Designing a helical minibinder against a Nocardiaceae UPF0311 protein

How can a pair of helices fit a surface where greasy side chains, charged groups and exposed backbone lie close together? Covering nonpolar atoms is usually favorable, but any polar group covered along with them loses water and needs a new partner. That is the problem posed by this site, a patch of strands and loops on the UPF0311 protein GCM10007304_32570 from Nocardiaceae.

Target sequence: MGVAPLSTTHVTHLSVDVGDPIDLADTPDGARRLVPIVGGRATGAVLSGLVVPGAVDTQIRRTETHTDIDAAYAILTTDGERVYVRNRGIRVASAEDTASLAEGRTVDAARVYFRGFVRLETSVPRLAWMNDRLFVARGERYPTTVEIDVFTVD

Starting binder, 82 residues: GDRDREGGRGGRERRERRDREARIKDLDRRLGNLEAMVKLFVKNYKKFKKDPSSKKLLNTLKLIANSYKIALKNFLKQAAKL

Structure prediction before any mutation:
């Protein structure tokens, strides 16, 4: 009743370009799928630049409705600075919507719970405050992109 | 007109038009990203000219160039689907 809510502040929007998934089929932790990260763009007052290609989102479909997301990649800022991103989260939807997303079709984002815990890390002095902060993300999956808004937890 | 045919050929053509329009919108987005990469390359080249022995600035130019190469390849891949 008297617990103050956490507040958040928007940091950046990531438009992440993704490549064709590599399906590894069932493993003990679930159906594994690797989604290549092939580029993209960060747009925001705090962080703007390019998503550096070459990373992979290592996904696990744990159930028909639940997918684990785990992606690590870099951002090259407009000033040539480098920021590490790790996004670990979940994507939860109905079995039908989950199957549609896996097949690369568009699903109404309102029906999909796609949230992540984000770490931002850097050696750049003007951005070093990120190393000591927690971040969260809201994501939306589209056929060739993942659209992600990143917020600091204040 | 003939309402008996509204769900067949007309529906397929509307879906195909919507799909093509979505692909064109995606290509427009990708073109904007390519333009941003060129601007970023120019900005960092100007810095490199002032400090040409910088391994970091040269590496930055290489990262942008590689990102552009991949983005252009993917642009053409998507364009071929129209």
């Amino acid at each position: 009743m008297g617990v103050a809510p956490l507040s958040t502040t928007h940091v950046t929007h990531l438009s992440v370009d993704v490549g064709d998934p590599i399906d590894l089929a069932d493993t003990p932790d679930g159906a594994r799928r690797l989604v290549p990260i092939v580029g993209g763009r960060a747009t925001g007052a705090v962080l703007s630049g390019l998503v550096v290609p070459g990373a992979v989102d290592t996904q696990i479909r744990r159930t028909e409705t639940h997918t684990d997301i785990d992606a690590a990649y870099a951002i090259l800022t407009t000033d040539g600075e480098r920021v590490y991103v790790r996004n670990r989260g979940i994507r939860v939807a109905s079995a039908e919507d989950t199957a549609s997303l896996a097949e690369g079709r568009t699903v109404d984002a309102a029906r999909v719970y796609f949230r992540g815990f984000v770490r931002l890390e850097t050696s750049v002095p003007r951005l070093a405050w990120m190393n000591d902060r927690l971040f969260v993300a809201r994501g939306e999956r589209y056929p060739t992109t993942v659209e992600i808004d990143v917020f600091t937890v204040d | 007109g003939d309402r008996d045919r509204e769900g067949g050929r007309g529906g397929r053509e509307r879906r195909e038009r919507r799909d093509r329009e979505a692909r064109i919108k995606d290509l427009d987005r990708r073109l904007g990203n390519l333009e941003a990469m060129v601007k970023l390359f120019v900005k960092n080249y100007k810095k490199f000219k002032k400090d040409p022995s910088s391994k970091k600035l040269l590496n930055t130019l290489k990262l942008i160039a590689n990102s552009y190469k991949i983005a252009l390849k993917n642009f053409l891949k998507q364009a071929a689907k129209l």

Every structure here is predicted, and every statement about binding is inferred from those predictions, with nothing measured. Each step makes one or two swaps in the current lead, the best design so far, and swaps are carried forward only when the variant ranks higher.

Q: What does Asn59Ser do in the binder's second helix?

A: Predicted binding is about the same, so the starting design remains the current lead. Asparagine and serine both hydrogen-bond to target Arg82, which suggests that either polar side chain can serve here.

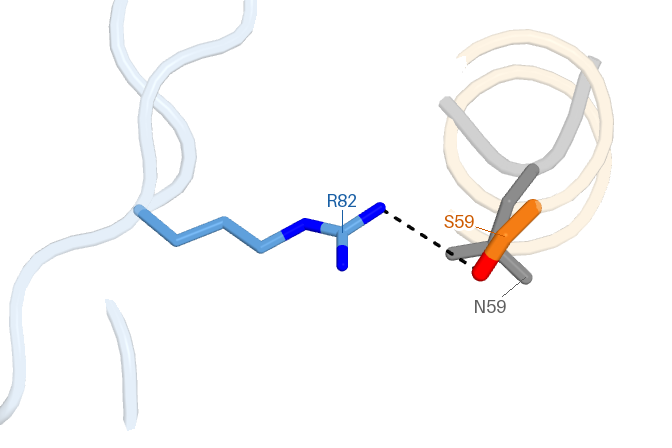
Asn59Ser beside target Arg82, with the old side chain gray, the new one orange and target residues blue. In every panel, a dashed line is a polar contact in that particular model; the text counts only contacts that most of the models share.

Q: What about Thr60Glu, one position along?

A: It ranks far lower and is dropped. The threonine rests against target Leu76 and hydrogen-bonds to target Arg82, whereas the variant cannot be placed reliably. Glutamate might seem a natural partner for arginine, but the cost of holding a charge beside leucine may outweigh that attraction.

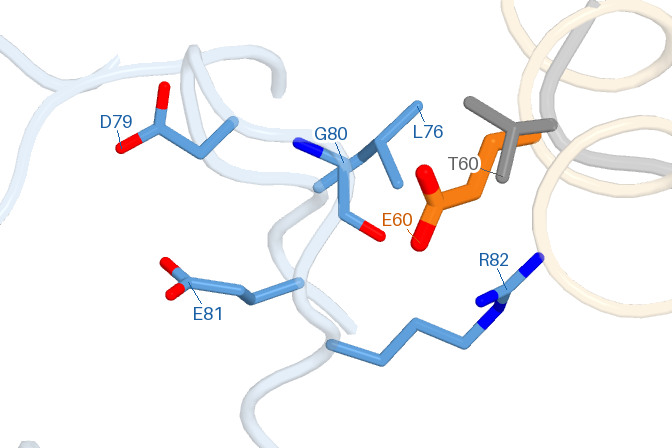
Thr60Glu laid onto the earlier design's pose, near target Leu76, Asp79, Gly80, Glu81 and Arg82.

Q: How does Leu63Lys, a turn further along helix 2, fare?

A: The calculation disfavors it. The leucine only grazes target Val52, Leu76 and Arg82, yet with lysine no dependable binding arrangement emerges. A positive charge probably sits poorly among nonpolar side chains and an arginine.

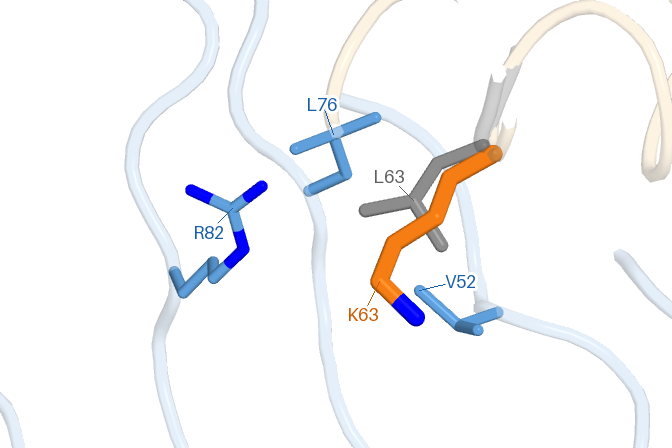
Leu63Lys with target Val52, Leu76 and Arg82.

Q: What happens with Leu40Glu in helix 1 and Gln78Phe in helix 2 together?

A: The rank hardly moves, and neither swap is kept. Glutamate lies against target Leu50 and Thr78 as leucine does. Phenylalanine meets target Gly19, Asp20 and Thr144, where glutamine only brushes Thr144. The binder also shifts, bringing its Asp26 to target Pro143 and Thr144 while its Arg29 loses a salt bridge to target Asp17. Gains and losses may cancel.

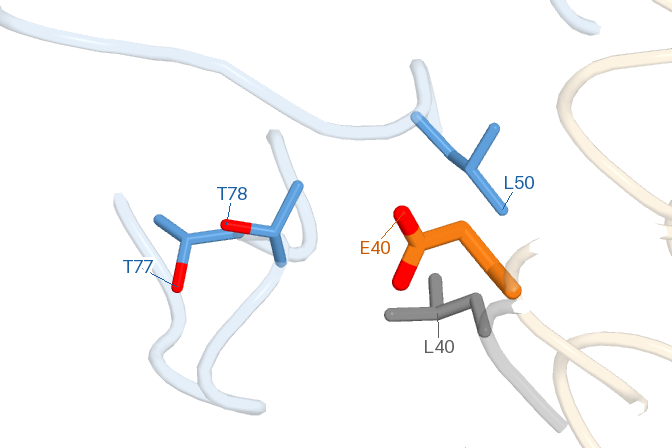
Leu40Glu with target Leu50, Thr77 and Thr78.

Q: What follows from Ser67Glu in helix 2?

A: Predicted affinity is much lower. The small serine fits against target Pro53, and the glutamate variant has no trustworthy placement. The likely difficulty is too little room for a long, charged side chain.

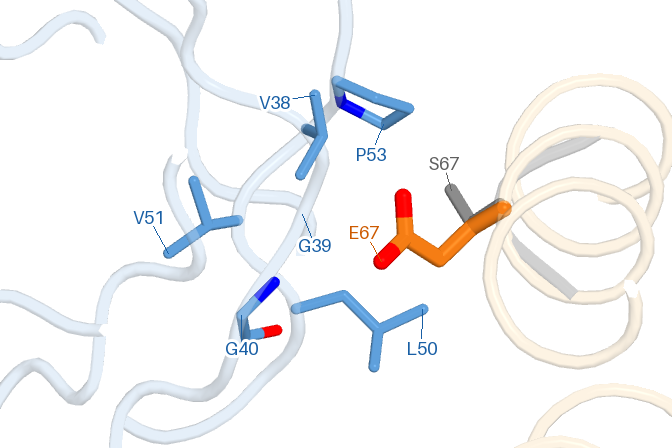
Ser67Glu laid onto the earlier design's pose, near target Val38, Leu50 and Pro53.

Q: And Arg30Glu in helix 1?

A: This swap is strongly disfavored by the calculation, which finds no convincing complex. The arginine makes only glancing contact with target Thr144, too little to explain the drop. Repulsion between glutamate and nearby target Asp17 is one possibility.

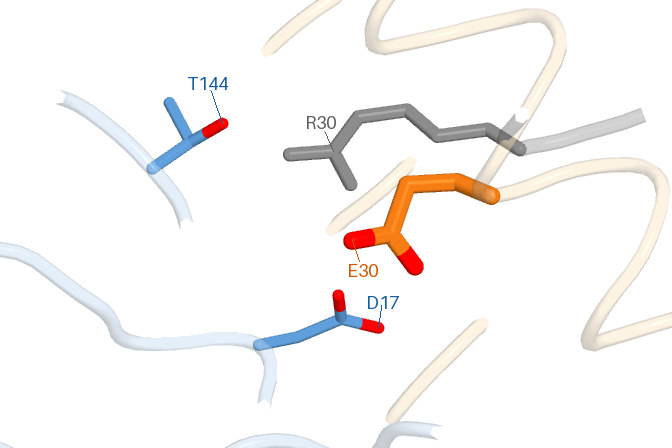
Arg30Glu with target Asp17 and Thr144.

Q: What does the same reversal do next door, as Arg29Glu?

A: The variant ranks lower. Binder Arg29 forms a salt bridge with target Asp17, and with glutamate the binder's position becomes uncertain. Replacing an attractive pair with two negative charges plausibly accounts for this.

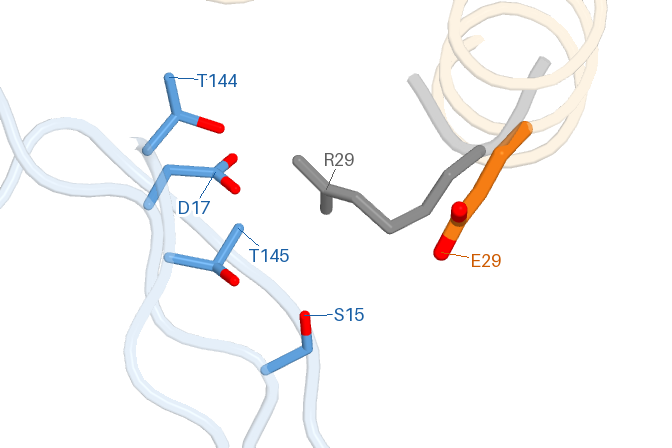
Arg29Glu with target Ser15, Asp17, Thr144 and Thr145.

Q: How do Asp26Gln and Arg29Leu fare together in helix 1?

A: Predicted binding is weaker. Glutamine hydrogen-bonds to target Thr144 and Thr145, where aspartate scarcely reaches Thr144. Leucine, however, gives up the salt bridge to target Asp17 and only skims target Glu147. Binder Arg30 gains contacts, while binder Asn33 leaves target Arg41. Losing Arg29 may be the main cost, as in the previous step, but the swaps are not separated.

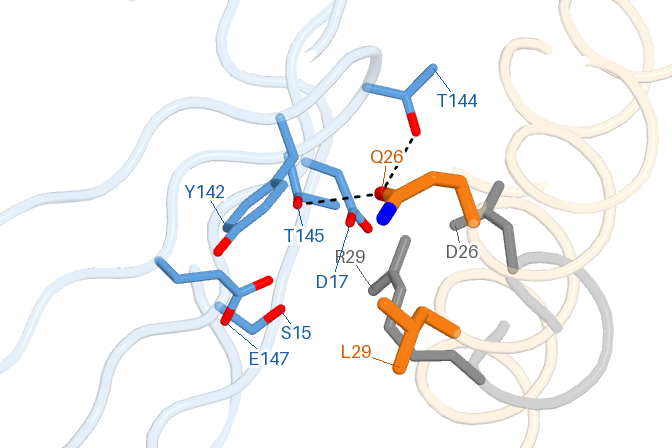
Asp26Gln and Arg29Leu with target Asp17, Thr144, Thr145 and Glu147.

Q: What comes of pairing Asp26Thr with Leu40His, both in helix 1?

A: The pair ranks higher and becomes the current lead. Threonine turns a faint contact with target Thr144 into close packing and a hydrogen bond. Histidine keeps leucine's contacts with target Leu50 and Thr78 and adds Gly49. Binder Arg30 also gains a salt bridge to target Asp17. Either swap, or both, could be responsible.

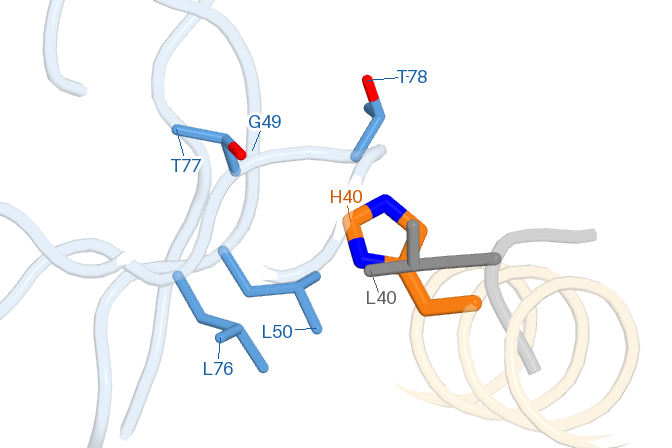
Leu40His with target Gly49, Leu50, Leu76, Thr77 and Thr78.

Q: What does Thr60Ile do in helix 2 of this design?

A: Predicted affinity is higher, and the swap joins the current lead. Isoleucine settles against target Gly80, replacing threonine's contacts with target Leu76 and Arg82. Farther away, binder Arg23 reaches target Pro143, and binder Thr26 and Arg29 reach target Tyr142. Taken with the glutamate result, this suggests that nonpolar character matters more here than a hydrogen bond to Arg82.

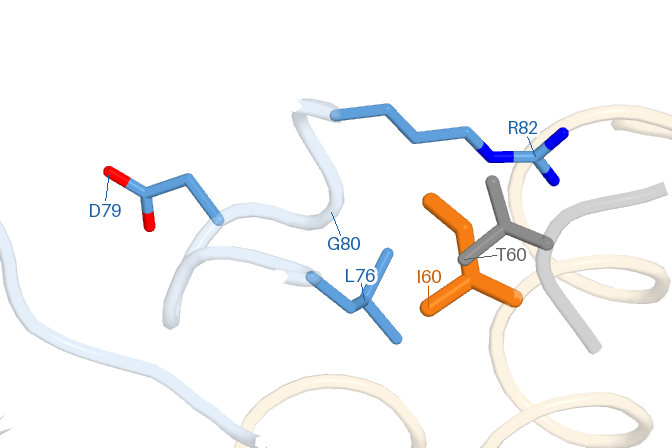
Thr60Ile with target Leu76, Asp79, Gly80 and Arg82.

Q: How does Ala71Ser in helix 2 turn out?

A: It ranks far lower, so alanine stays. The alanine lightly touches target Val38, and the serine variant yields no reliable complex. A hydroxyl without a partner could be costly, but the contacts do not explain so large an effect.

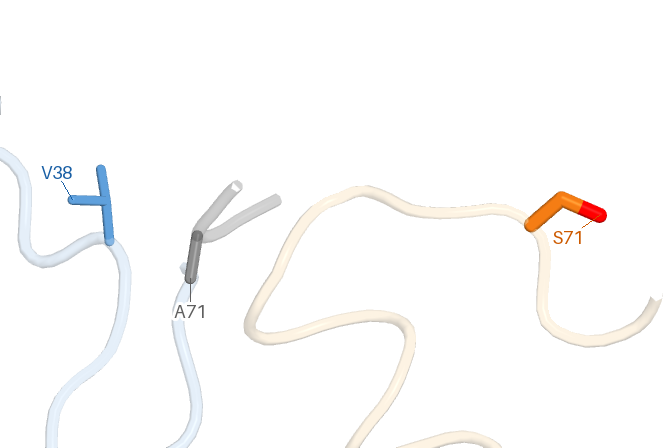
Ala71Ser laid onto the earlier design's pose, beside target Val38.

Q: What is the effect of Arg30Trp in helix 1?

A: Predicted binding is much weaker. In the current lead, this arginine lies along target Asp17, Thr144 and Thr145 and hydrogen-bonds to the backbone of target Val18 and Thr144. With tryptophan, the binder finds no clear position. A rigid, bulky ring probably cannot replace a flexible, charged group that donates hydrogen bonds in several directions.

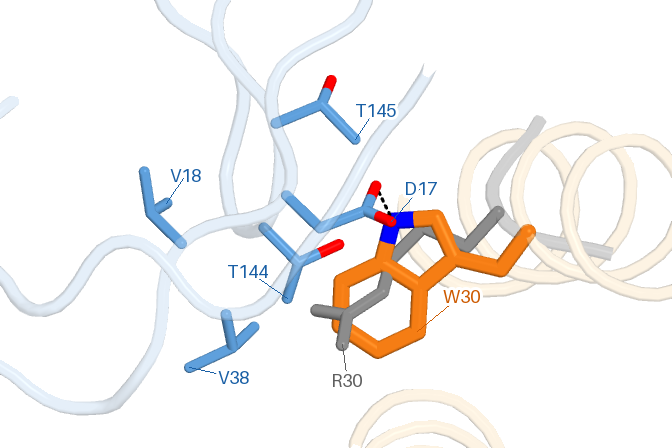
Arg30Trp with target Asp17, Val18, Val38, Thr144 and Thr145.

Q: What about Ala36Tyr, also in helix 1?

A: The calculation disfavors this swap. Tyrosine keeps alanine's contact with target Arg41 and extends to Gly49 and Leu50. Yet binder Arg23 loses target Pro143, and binder Thr26 and Arg29 trade target Tyr142 for Thr144 and Thr145. The larger ring may nudge the helix, so that a local gain is paid for elsewhere.

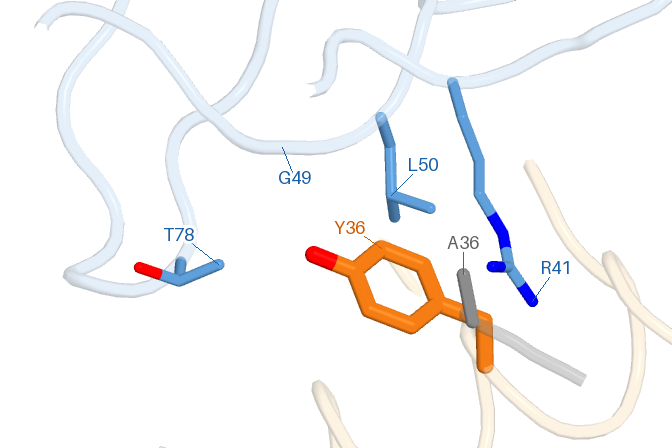
Ala36Tyr with target Arg41, Gly49, Leu50 and Thr78.

Q: What happens when Leu27Tyr in helix 1 accompanies Leu63Lys in helix 2?

A: Predicted affinity is lower. Binder Leu27 just reaches target Thr144, and tyrosine finds no lasting partner. Lysine exchanges leucine's packing against target Leu76 for a position near the like charge of target Arg82, and binder Ile64 loses Leu76 too. Lysine is the likelier cause, since it also ranks lower alone in the starting design.

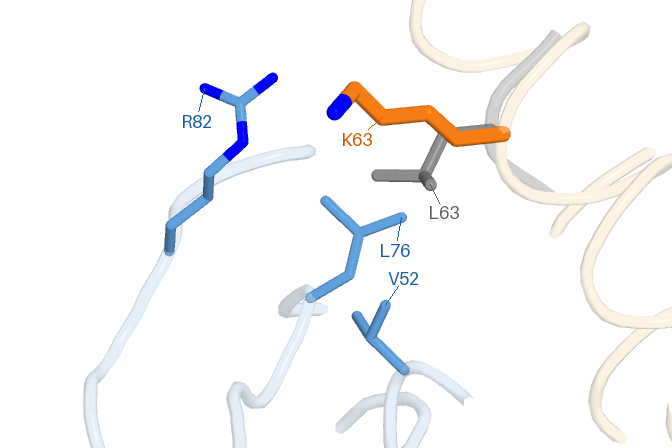
Leu63Lys with target Val52, Leu76 and Arg82.

Q: How do His40Met and Asn44Met, a turn apart in helix 1, fare?

A: The calculation favors them, and both enter the current lead. Binder Met40 retains histidine's contacts with target Gly49, Leu50 and Thr78 and adds Leu76. Binder Met44 leans on target Asp79, giving up asparagine's hydrogen bond to the target Thr78 backbone, which binder Lys43 now engages. Flexible nonpolar chains may follow this surface well, though neither swap is tested alone.

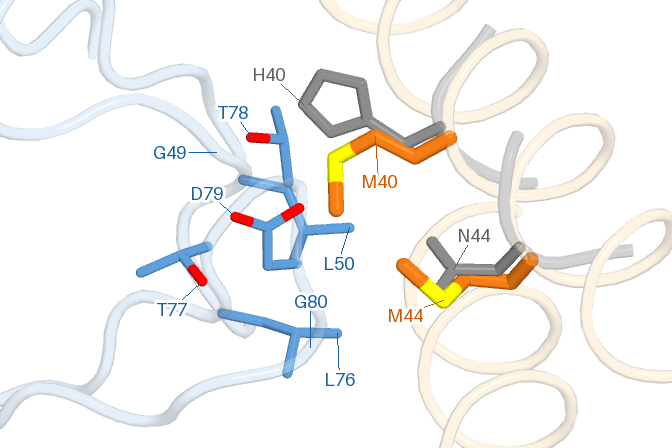
His40Met and Asn44Met with target Gly49, Leu50, Leu76, Thr78 and Asp79.

Q: What does Ala71Ser do when made in this design?

A: This time predicted binding is stronger, and the variant becomes the current lead. Where alanine grazes target Val38 and Gly39, serine hydrogen-bonds to the Val38 backbone. Binder Asn33 gains a hydrogen bond to target Arg41, although binder Lys47 loses its salt bridge to target Asp79. Only the two methionines distinguish this attempt from the earlier one, so they may seat the binder in a way that gives the hydroxyl a partner.

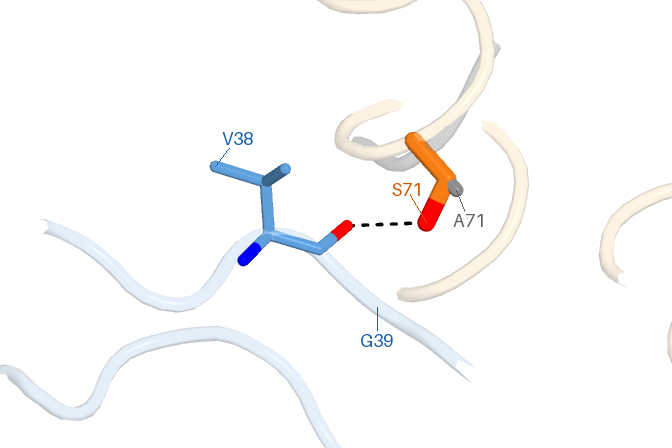
Ala71Ser with target Val38 and Gly39.

Q: What does Lys43Arg do in helix 1?

A: The rank is essentially unchanged, and lysine stays. Both side chains hydrogen-bond to the backbone of target Thr78 and form a salt bridge with target Asp79, so either long, positive residue appears to suit.

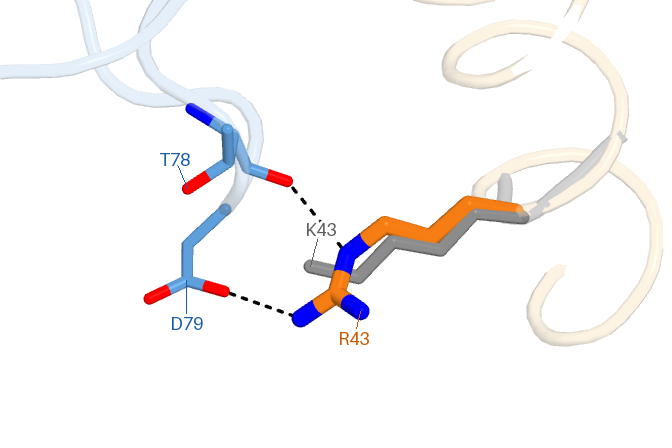
Lys43Arg with target Thr78 and Asp79.

The best design overall carries Asp26Thr, Leu40Met (by way of histidine), Asn44Met, Thr60Ile and Ala71Ser. It ranks far higher than the start, and its interface is predicted with confidence.

Final sequence: GDRDREGGRGGRERRERRDREARIKTLDRRLGNLEAMVKMFVKMYKKFKKDPSSKKLLNILKLIANSYKISLKNFLKQAAKL

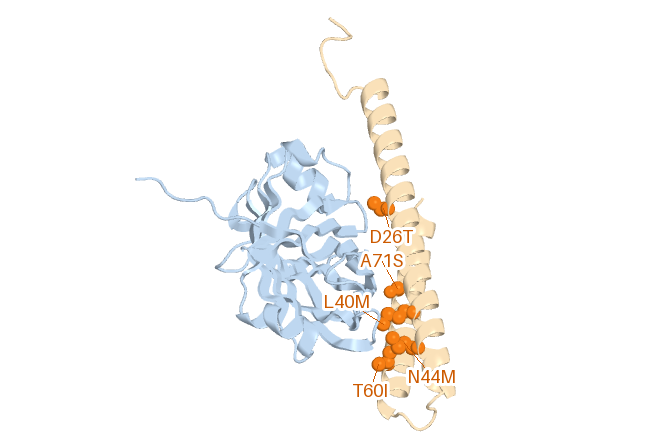
The whole final complex, with the target pale blue, the binder pale orange and side chains that differ from the start as orange spheres.

Q: What does this target want from a binder?

A: The predictions favor nonpolar cover over target Leu50, Val52, Leu76 and Gly80, supplied by binder Met37, Met40, Ile60, Leu63 and Ile64, with Met44 alongside. Isoleucine at position 60 has direct support, while the methionines at 40 and 44 are supported only as a pair. Near target Pro53 and Val38, small side chains are favored: binder Ser67, and Ser71 provided it can reach the target backbone.

Around that patch, the predictions favor matched polar partners. Binder Thr26 hydrogen-bonds to target Thr144, binder Arg30 to the target backbone, and binder Asn33 to target Ser15, Asp17 and Arg41. Positive binder residues meet the target's acids: Arg29 with Glu147, lysine or arginine at 43 with Asp79, and the untested Lys77 and Lys81 with Asp20.

In the binder, the calculations argue against replacing Arg29 or Arg30, putting glutamate at 60 or 67, putting lysine at 63, or enlarging Ala36 to tyrosine. They also caution against judging a swap by its added contacts alone, or assuming that its effect will hold once other positions change.